# Side-chain swaps in a minibinder against galactose isomerase

The binder covers a patch of bacterial galactose isomerase made of an acidic helix end, the loop after it, a nearby proline-glycine loop and the last residues of the chain. The patch offers charged side chains for salt bridges and exposed backbone for packing and hydrogen bonds.

Target sequence: MRIAFGTDESTEITRHVKRWLTERGHEVVVVGEDIAWPEVGRGVGEAVADGRAERGVVCCWTGTGVSIAANKVPGVRAALCTDRETAAGARKWNDANVLALGLRLTSATVADEMLDAFLGTAPEQSEAANYTRLG

Starting minibinder, 90 residues: GKKYSKEDLKELLEEIRKLKPELRELRAEGKISNEEFEEQDKKFKELSRKIWKILDSGVLSNKEINLLYSGFKDTKRDYEELLEEYKKNQ

Computed backbone of the complex, before any changes:
């Protein structure tokens, strides 16, 4: 799967995330690293909305900024996730296409769990009436 | 013929992006079905993806870019016909 990736700060976690994705056969499209968080969110969001990537992953310290920025892009449903359950729920109930995570609190183990759930969970068709109203 | 630049392709991407919000609004207003929306959205995304492939490769083939412009014209025409059908049914 093509995954757009961006972070405003490169850390051990961001390197781990990119490695996790490539080891599982995903093509990582790095949109931006070590650039301002509004550009990170916008750039990854645009890549997903354009079809350049099927999913996006955005990182910043708390995850809140990149989540907000990505959601300004029409057609993007970015979800700030903190664990496997929120990542699975973002896909299952909200058809989220961009995963936002905070570097402050996300361990490598939690990142693995979130990525696995986010990329491996299909949306429930019964929820389509709600999330398509967002665009 | 015309010699294309990366700026020309970026401008084309912006034109495609400007059409997408109106398409989403039509679906949100119930004026087109989800199926009609998905069909048009797929066409725009396919065009955008091809543009990104060219930009990422850095190889600007006039032949490929001419096909992109032709495909955009056809897609935009189909979209405009859909808008006209909506206006006639108002």
């Amino acid at each position: 799967m093509r995954i757009a990736f961006g972070t405003d700060e490169s850390t051990e976690i961001t390197r781990h995330v990119k490695r996790w994705l490539t080891e599982r056969g995903h093509e990582v499209v790095v949109v931006g690293e070590d650039i301002a968080w509004p550009e990170v969110g916008r750039g990854v969001g645009e890549a997903v909305a354009d079809g350049r990537a099927e999913r996006g992953v955005v990182c910043c310290w708390t995850g809140t900024g990149v989540s907000i920025a990505a959601n300004k892009v029409p057609g993007v449903r970015a979800a700030l996730c903190t664990d496997r359950e929120t990542a699975a729920g973002a896909r299952k109930w909200n058809d989220a296409n961009v995963l936002a995570l905070g570097l402050r609190l996300t361990s490598a183990t939690v990142a693995d769990e979130m990525l696995d759930a986010f990329l491996g969970t299909a949306p429930e068709q019964s929820e389509a009436a709600n999330y398509t109203r967002l665009g | 013929g015309k010699k294309y630049s990366k700026e020309d392709l970026k401008e084309l991407l912006e034109e495609i992006r400007k059409l997408k919000p109106e398409l989403r609004e039509l679906r949100a207003e119930g004026k087109i079905s989800n199926e009609e929306f998905e069909e048009q959205d797929k066409k725009f995304k396919e065009l955008s993806r091809k543009i990104w492939k060219i930009l990422d490769s850095g190889v600007l083939s006039n032949k490929e870019i001419n096909l992109l412009y032709s495909g955009f014209k056809d897609t935009k025409r189909d979209y405009e016909e859909l808008l006209e059908e909506y206006k006639k049914n108002q």

All structures and effects described here are computed, and none rests on a binding measurement. Each mutant is compared with the reference, the best design so far, which is initially the starting sequence. Swaps are always in the binder.

## 1. What does K20R/R27F do?

Prediction: Binding is predicted to be reduced. In the reference's first helix, K20 hydrogen-bonds to the backbone of target A49, and R27 rests against target T132. One swap enlarges a positive group and the other trades charge for an aromatic ring. The mutant cannot be placed reliably on the target, and either swap could be responsible.

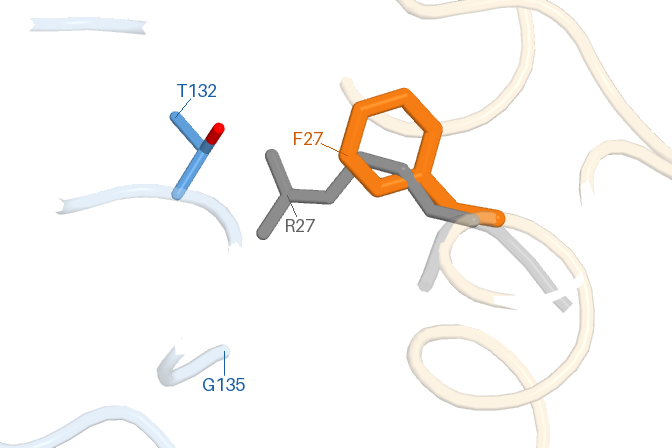
R27F overlaid on the reference pose, with the old side chain gray, the new one orange, and target T132 and G135 blue. These views use one predicted model apiece and draw its polar contacts as dashes; the description keeps to bonds found in a majority of the models.

## 2. How does R24K/R27K fare?

Prediction: Predicted affinity is much lower. Binder R24 lies across target P74, G75 and G135, while R27 meets target T132. Lysines keep both charges yet yield no dependable binding pose, suggesting that shape matters at one or both positions.

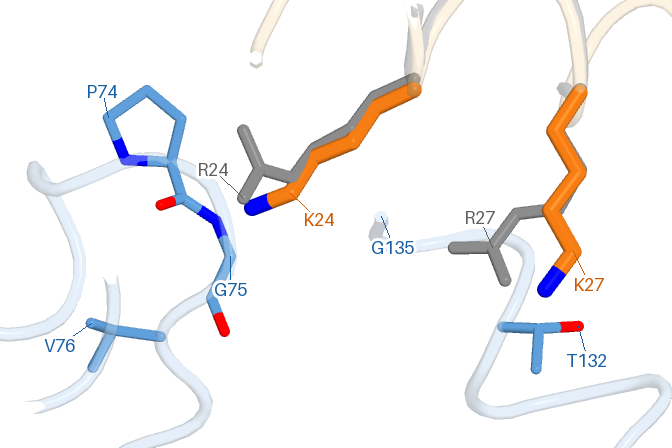
R24K/R27K overlaid on the reference pose near target P74, G75, T132 and G135.

## 3. What follows from N34F/K45Y?

Prediction: The pair is predicted to be strongly deleterious. In the second helix, N34 only grazes target T132, and K45 sits against target G51. With aromatic rings at both positions, the binder's placement becomes uncertain. Added bulk or lost positive charge could be the cause.

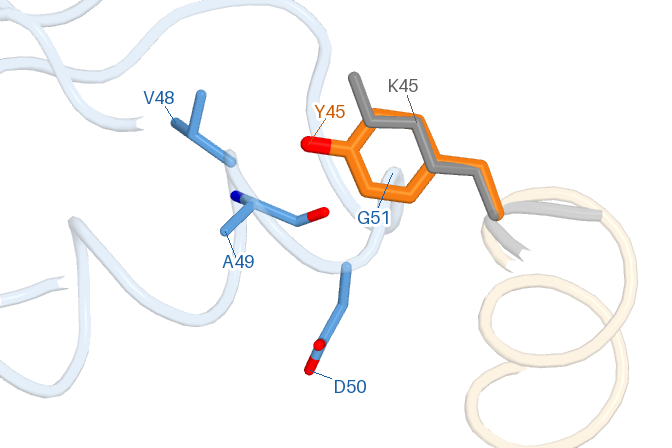
K45Y superimposed on the reference pose beside target V48, A49, D50 and G51.

## 4. What is the effect of R49K?

Prediction: The predicted effect is large and negative. Binder R49, in the second helix, lies near the like-charged target R2. Lysine retains that charge, but no convincing complex emerges. The known contacts do not explain so large a loss.

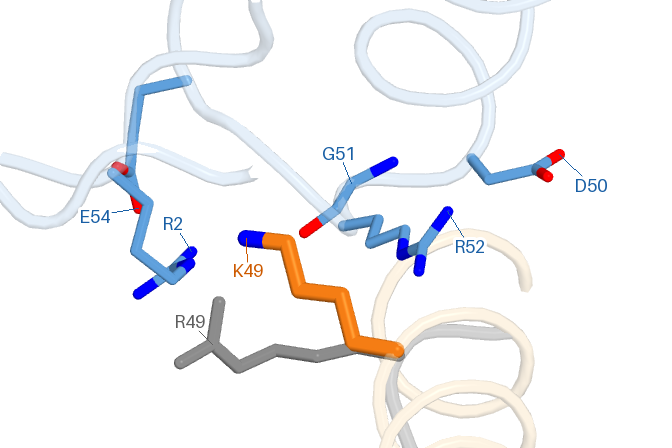
R49K overlaid on the reference pose with target R2, D50, G51, R52 and E54.

## 5. How does the complex respond to R17L/R24T?

Prediction: These swaps are predicted to destabilize it greatly. R17, in the first helix, forms salt bridges with target E46 and D50, which leucine cannot do. Threonine may also be too short to reach the target's P74 loop as R24 does. Both reasons are inferences, since the mutant's pose is unresolved.

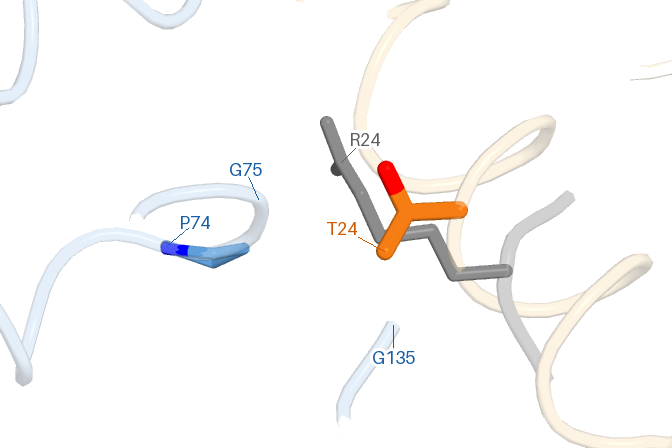
R24T beside target P74, G75 and G135.

## 6. What happens with K20I/R27T?

Prediction: Predicted binding is sharply reduced. Isoleucine cannot supply K20's hydrogen bond to target A49, and threonine has less reach toward target T132 than R27. Beta-branched side chains can also sit awkwardly in a helix. No trustworthy pose is available to distinguish these possibilities.

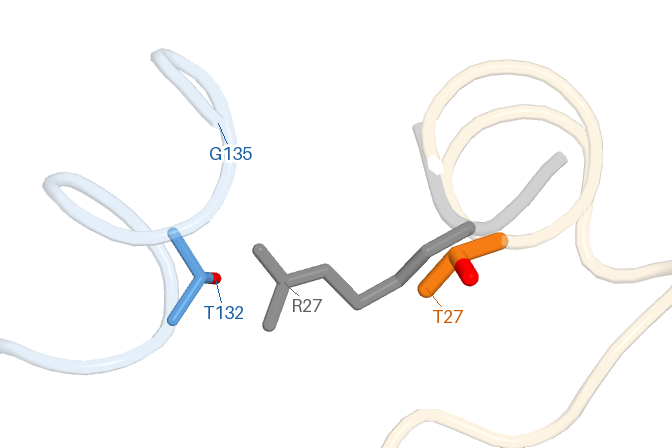
R27T superimposed on the reference pose near target T132 and G135.

## 7. What does R17D change?

Prediction: Affinity is predicted to be far lower, and the binder has no settled position. Aspartate puts a negative charge where arginine pairs with target E46 and D50, probably turning attraction into repulsion. This single swap isolates the importance of position 17.

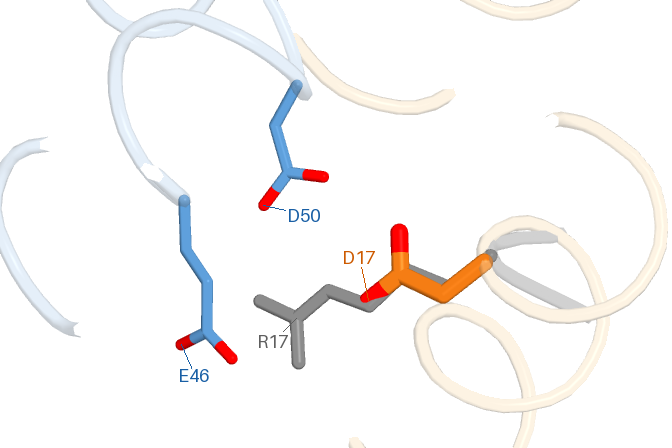
R17D overlaid on the reference pose with target E46 and D50.

## 8. How does N34D/R49E compare?

Prediction: It is predicted to be highly deleterious. N34 has only a glancing contact with target T132, and glutamate at 49 could in principle attract target R2. The mutant nevertheless lacks a credible pose. Nearby target D50 might repel glutamate, but R49K also fares badly, hinting that arginine offers more than charge.

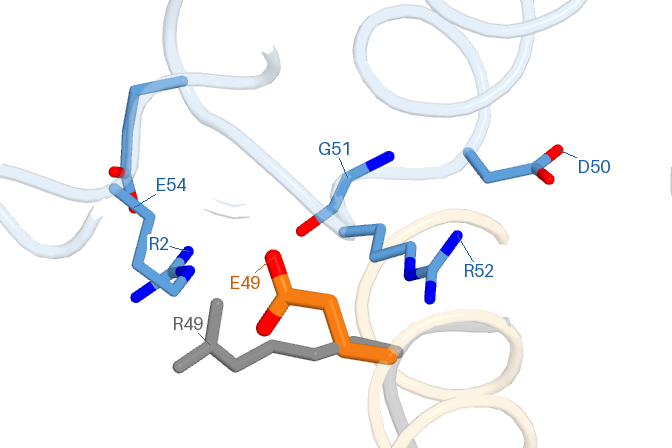
R49E laid onto the reference pose among target R2, D50, G51, R52 and E54.

## 9. What comes of D8E/I54K?

Prediction: The predicted effect is strongly negative. Neither D8 in the first helix nor I54 in the second touches the target consistently, so contacts do not explain why the pose becomes unreliable. A disturbance of the binder's own helices is one possibility.

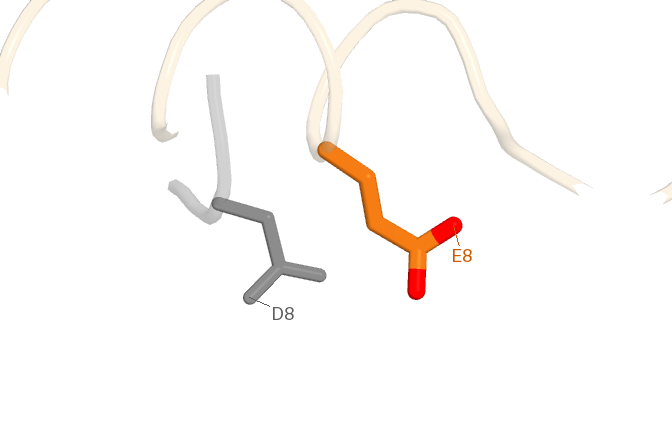
D8E, with no target residue close enough to be drawn.

## 10. What does R24H/N66D do?

Prediction: Predicted binding is greatly improved, and this mutant becomes the reference. H24 keeps arginine's packing against target P74 and G135, though not G75 in this model. Binder S48 gains a hydrogen bond to the backbone of target D50. Position 66, in the third helix, makes no lasting target contact before or after.

A compact ring may suit the proline surface better than a long, flexible cation. However, N66D could contribute indirectly, so the credit belongs to the pair.

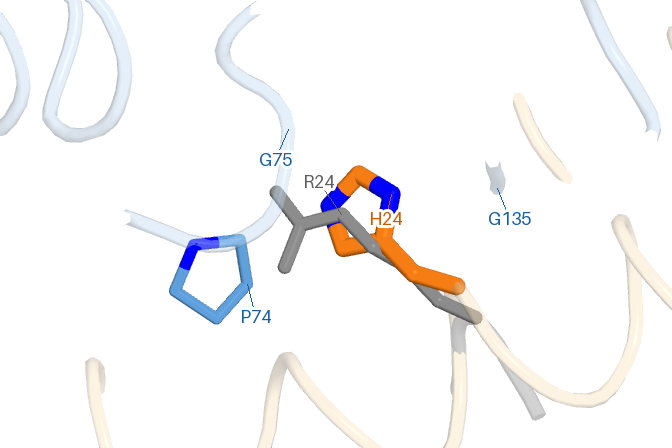
R24H with target P74, G75 and G135.

## 11. How does L13V/S48F fare?

Prediction: The complex is predicted to be strongly destabilized. V13 loses leucine's faint contact with target D50. F48 only brushes that residue, whereas serine packs against it and bonds to its backbone. Binder W52 also loses its hydrogen bond to D50, while H24 and R49 lose their packing against target P74 and R2, respectively.

New packing of binder R17 against target D50, and binder P21 against target P74, does not compensate. The bulky phenylalanine may be shifting the interface.

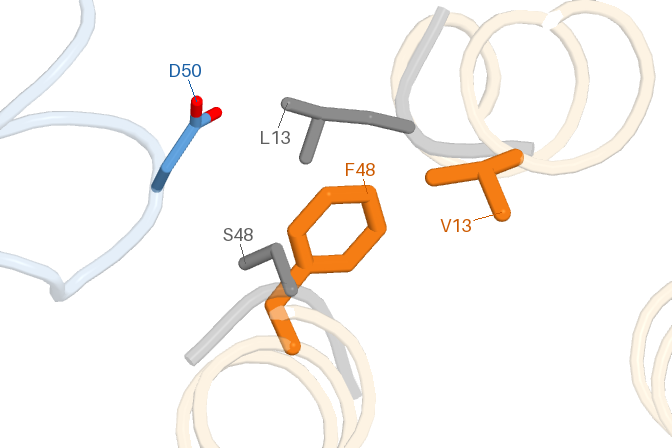
L13V/S48F around target D50.

## 12. What is the effect of A28F/S48E?

Prediction: Predicted affinity is much lower. A28 fits against target R133, where a phenyl ring may lack room. S48E replaces a small hydrogen-bond donor with an acid beside target D50. Crowding and repulsion are both plausible, but the mutant's placement is too uncertain to show either.

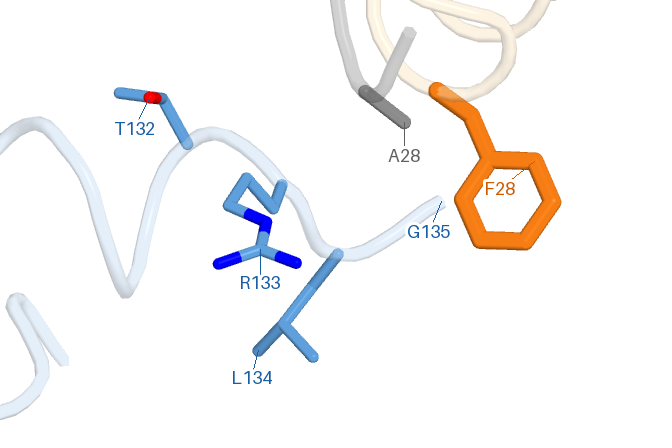
A28F beside target T132, R133, L134 and G135.

## 13. What happens with L13I?

Prediction: The swap is predicted to be beneficial, and it joins R24H/N66D in the reference. Like leucine, isoleucine at this first-helix position only skims target D50, and binder S48 loses its hydrogen bond to that residue's backbone. The contacts do not explain the gain, though they suggest that this bond is dispensable.

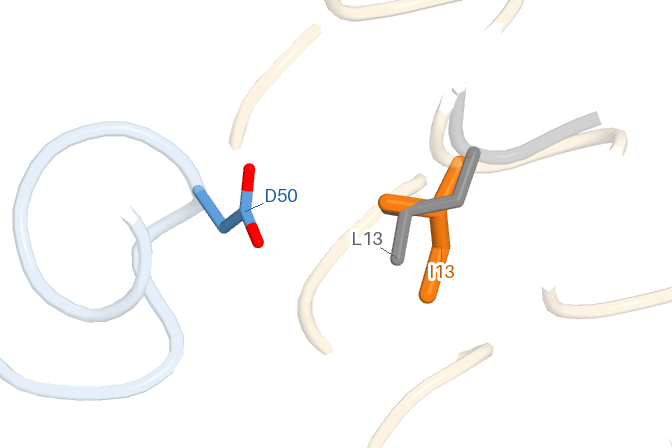
L13I near target D50.

## 14. What follows from R27Y/W52E?

Prediction: Binding is predicted to be severely reduced, with no well-defined pose. In the reference, R27 meets target T132 and bonds to the backbone of target G135, despite the nearby positive charge of target R77. Binder W52 hydrogen-bonds to target D50 and lies against target R52. Glutamate lacks tryptophan's ring and hydrogen-bond donor, and tyrosine may not reproduce arginine's contacts, so either swap could be costly.

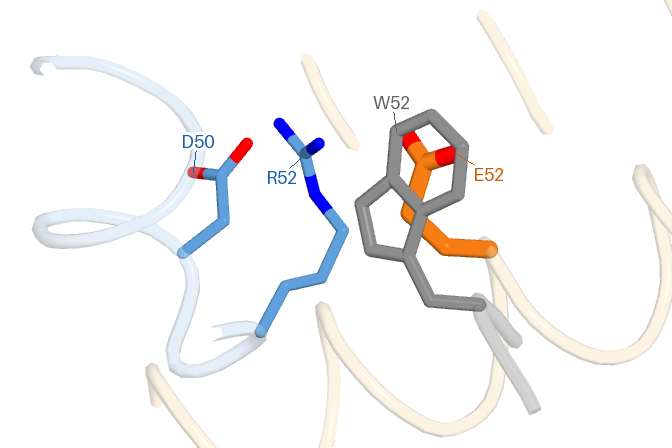
W52E with target D50 and R52.

## 15. What does K20N change?

Prediction: The predicted effect is negative. Lysine's hydrogen bond to the backbone of target A49 gives way to one from asparagine to the backbone of target P74. The two bonds appear not to be equivalent, perhaps because lysine's slender reach and charged tip suit the end of the target helix.

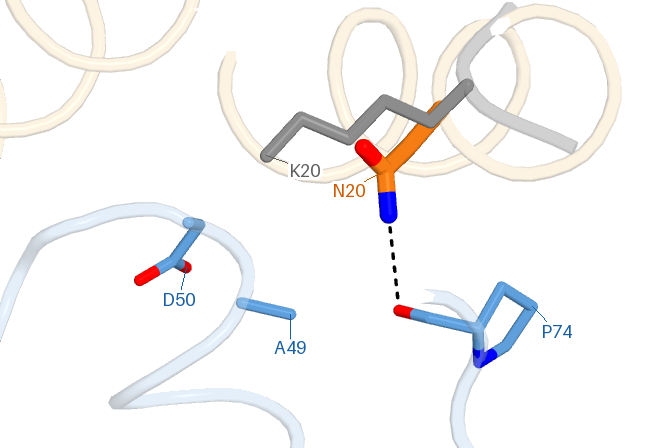
K20N among target A49, D50 and P74.

## 16. How does N34D/L60Y compare?

Prediction: Predicted binding is essentially unchanged, and the reference stays. Position 34 loses its slight contact with target T132, and loop position 60 has no steady contact either way. Binder R27 now packs against target G135 instead of hydrogen-bonding to it. Tolerance of N34D here points to R49E as the likelier problem in mutant 8, although the backgrounds differ.

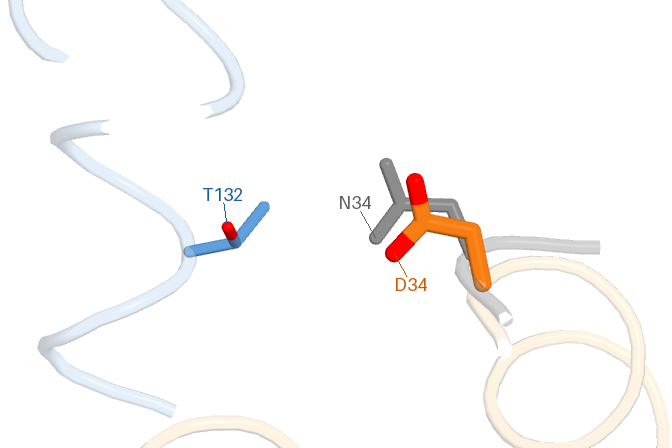
N34D near target T132.

## 17. What comes of A28Y/S48R?

Prediction: The pair is predicted to destabilize the complex severely. Two small residues, resting against target R133 and D50 respectively, become large, and no reliable pose remains. Aromatic, acidic and basic replacements at 48 all accompany large losses. This suggests limited space, though each comes with a second swap.

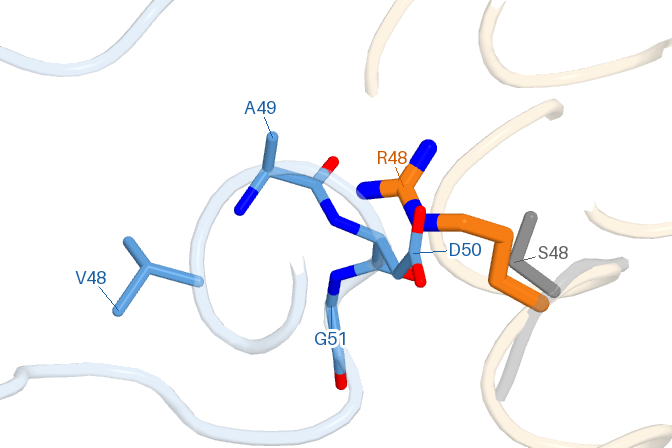
S48R overlaid on the reference pose beside target V48, A49, D50 and G51.

## 18. What does P21A/L60Y do?

Prediction: It is predicted to be about neutral and is not carried forward. Alanine keeps proline's packing against target P74, Y60 makes no persistent target contact, and binder S48 regains its bond to the backbone of target D50. The proline ring at 21 thus seems unnecessary.

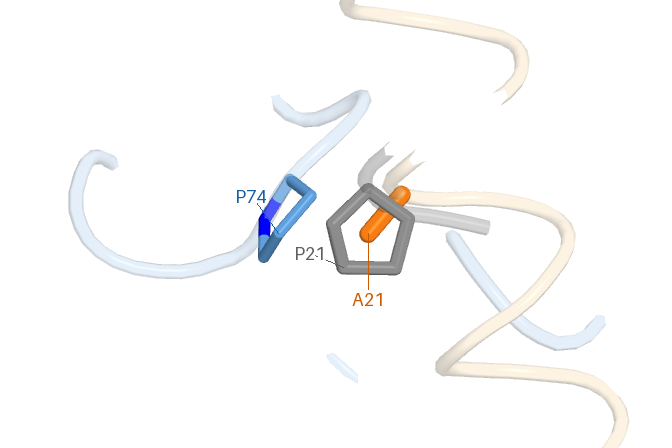
P21A beside target P74.

## Which design is best overall?

Mutant 13, carrying L13I/R24H/N66D, is the best. Its predicted binding is greatly improved over the start, and its interface is modelled with confidence.

Final sequence: GKKYSKEDLKELIEEIRKLKPELHELRAEGKISNEEFEEQDKKFKELSRKIWKILDSGVLSNKEIDLLYSGFKDTKRDYEELLEEYKKNQ

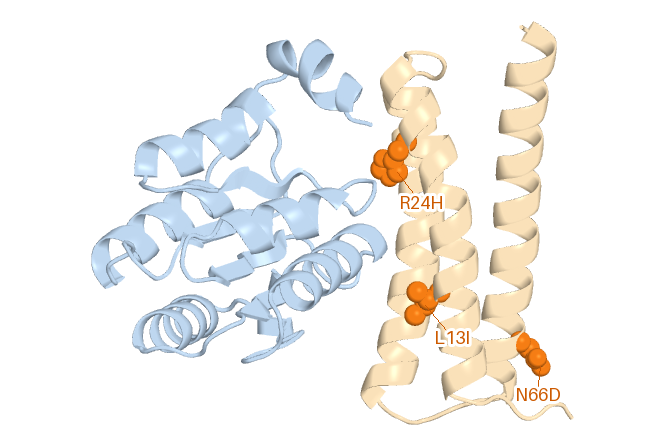
The whole final complex, with the target pale blue, the binder pale orange and the side chains of L13I/R24H/N66D as orange spheres.

## What does this target want from a binder?

At the target's acidic helix end, the predictions favor positive charges and hydrogen-bond donors. Binder R17 bridges target E46 and D50, and K20 reaches the backbone of target A49. Single swaps support both choices, as well as arginine at 49, which joins binder K45 against target G51. Binder W52 donates a hydrogen bond to target D50 and packs against target R52, which also pairs with binder D56.

At the target's proline-glycine loop and chain end, the predictions favor close packing. In the final model, binder H24 covers target P74, G75 and G135, with proline or alanine acceptable at neighboring position 21. The long R27 reaches target T132 and G135, and the small A28 fits against target R133. Isoleucine is preferred to leucine at 13, and D66 accompanies H24 without a separately established role.

The predictions argue against an acid at 17, asparagine at 20 and even lysine at 49. With less certainty, because the swaps are paired, they also disfavor bulk at 28 and 48, acids at 48, 49 and 52, and replacement of R27.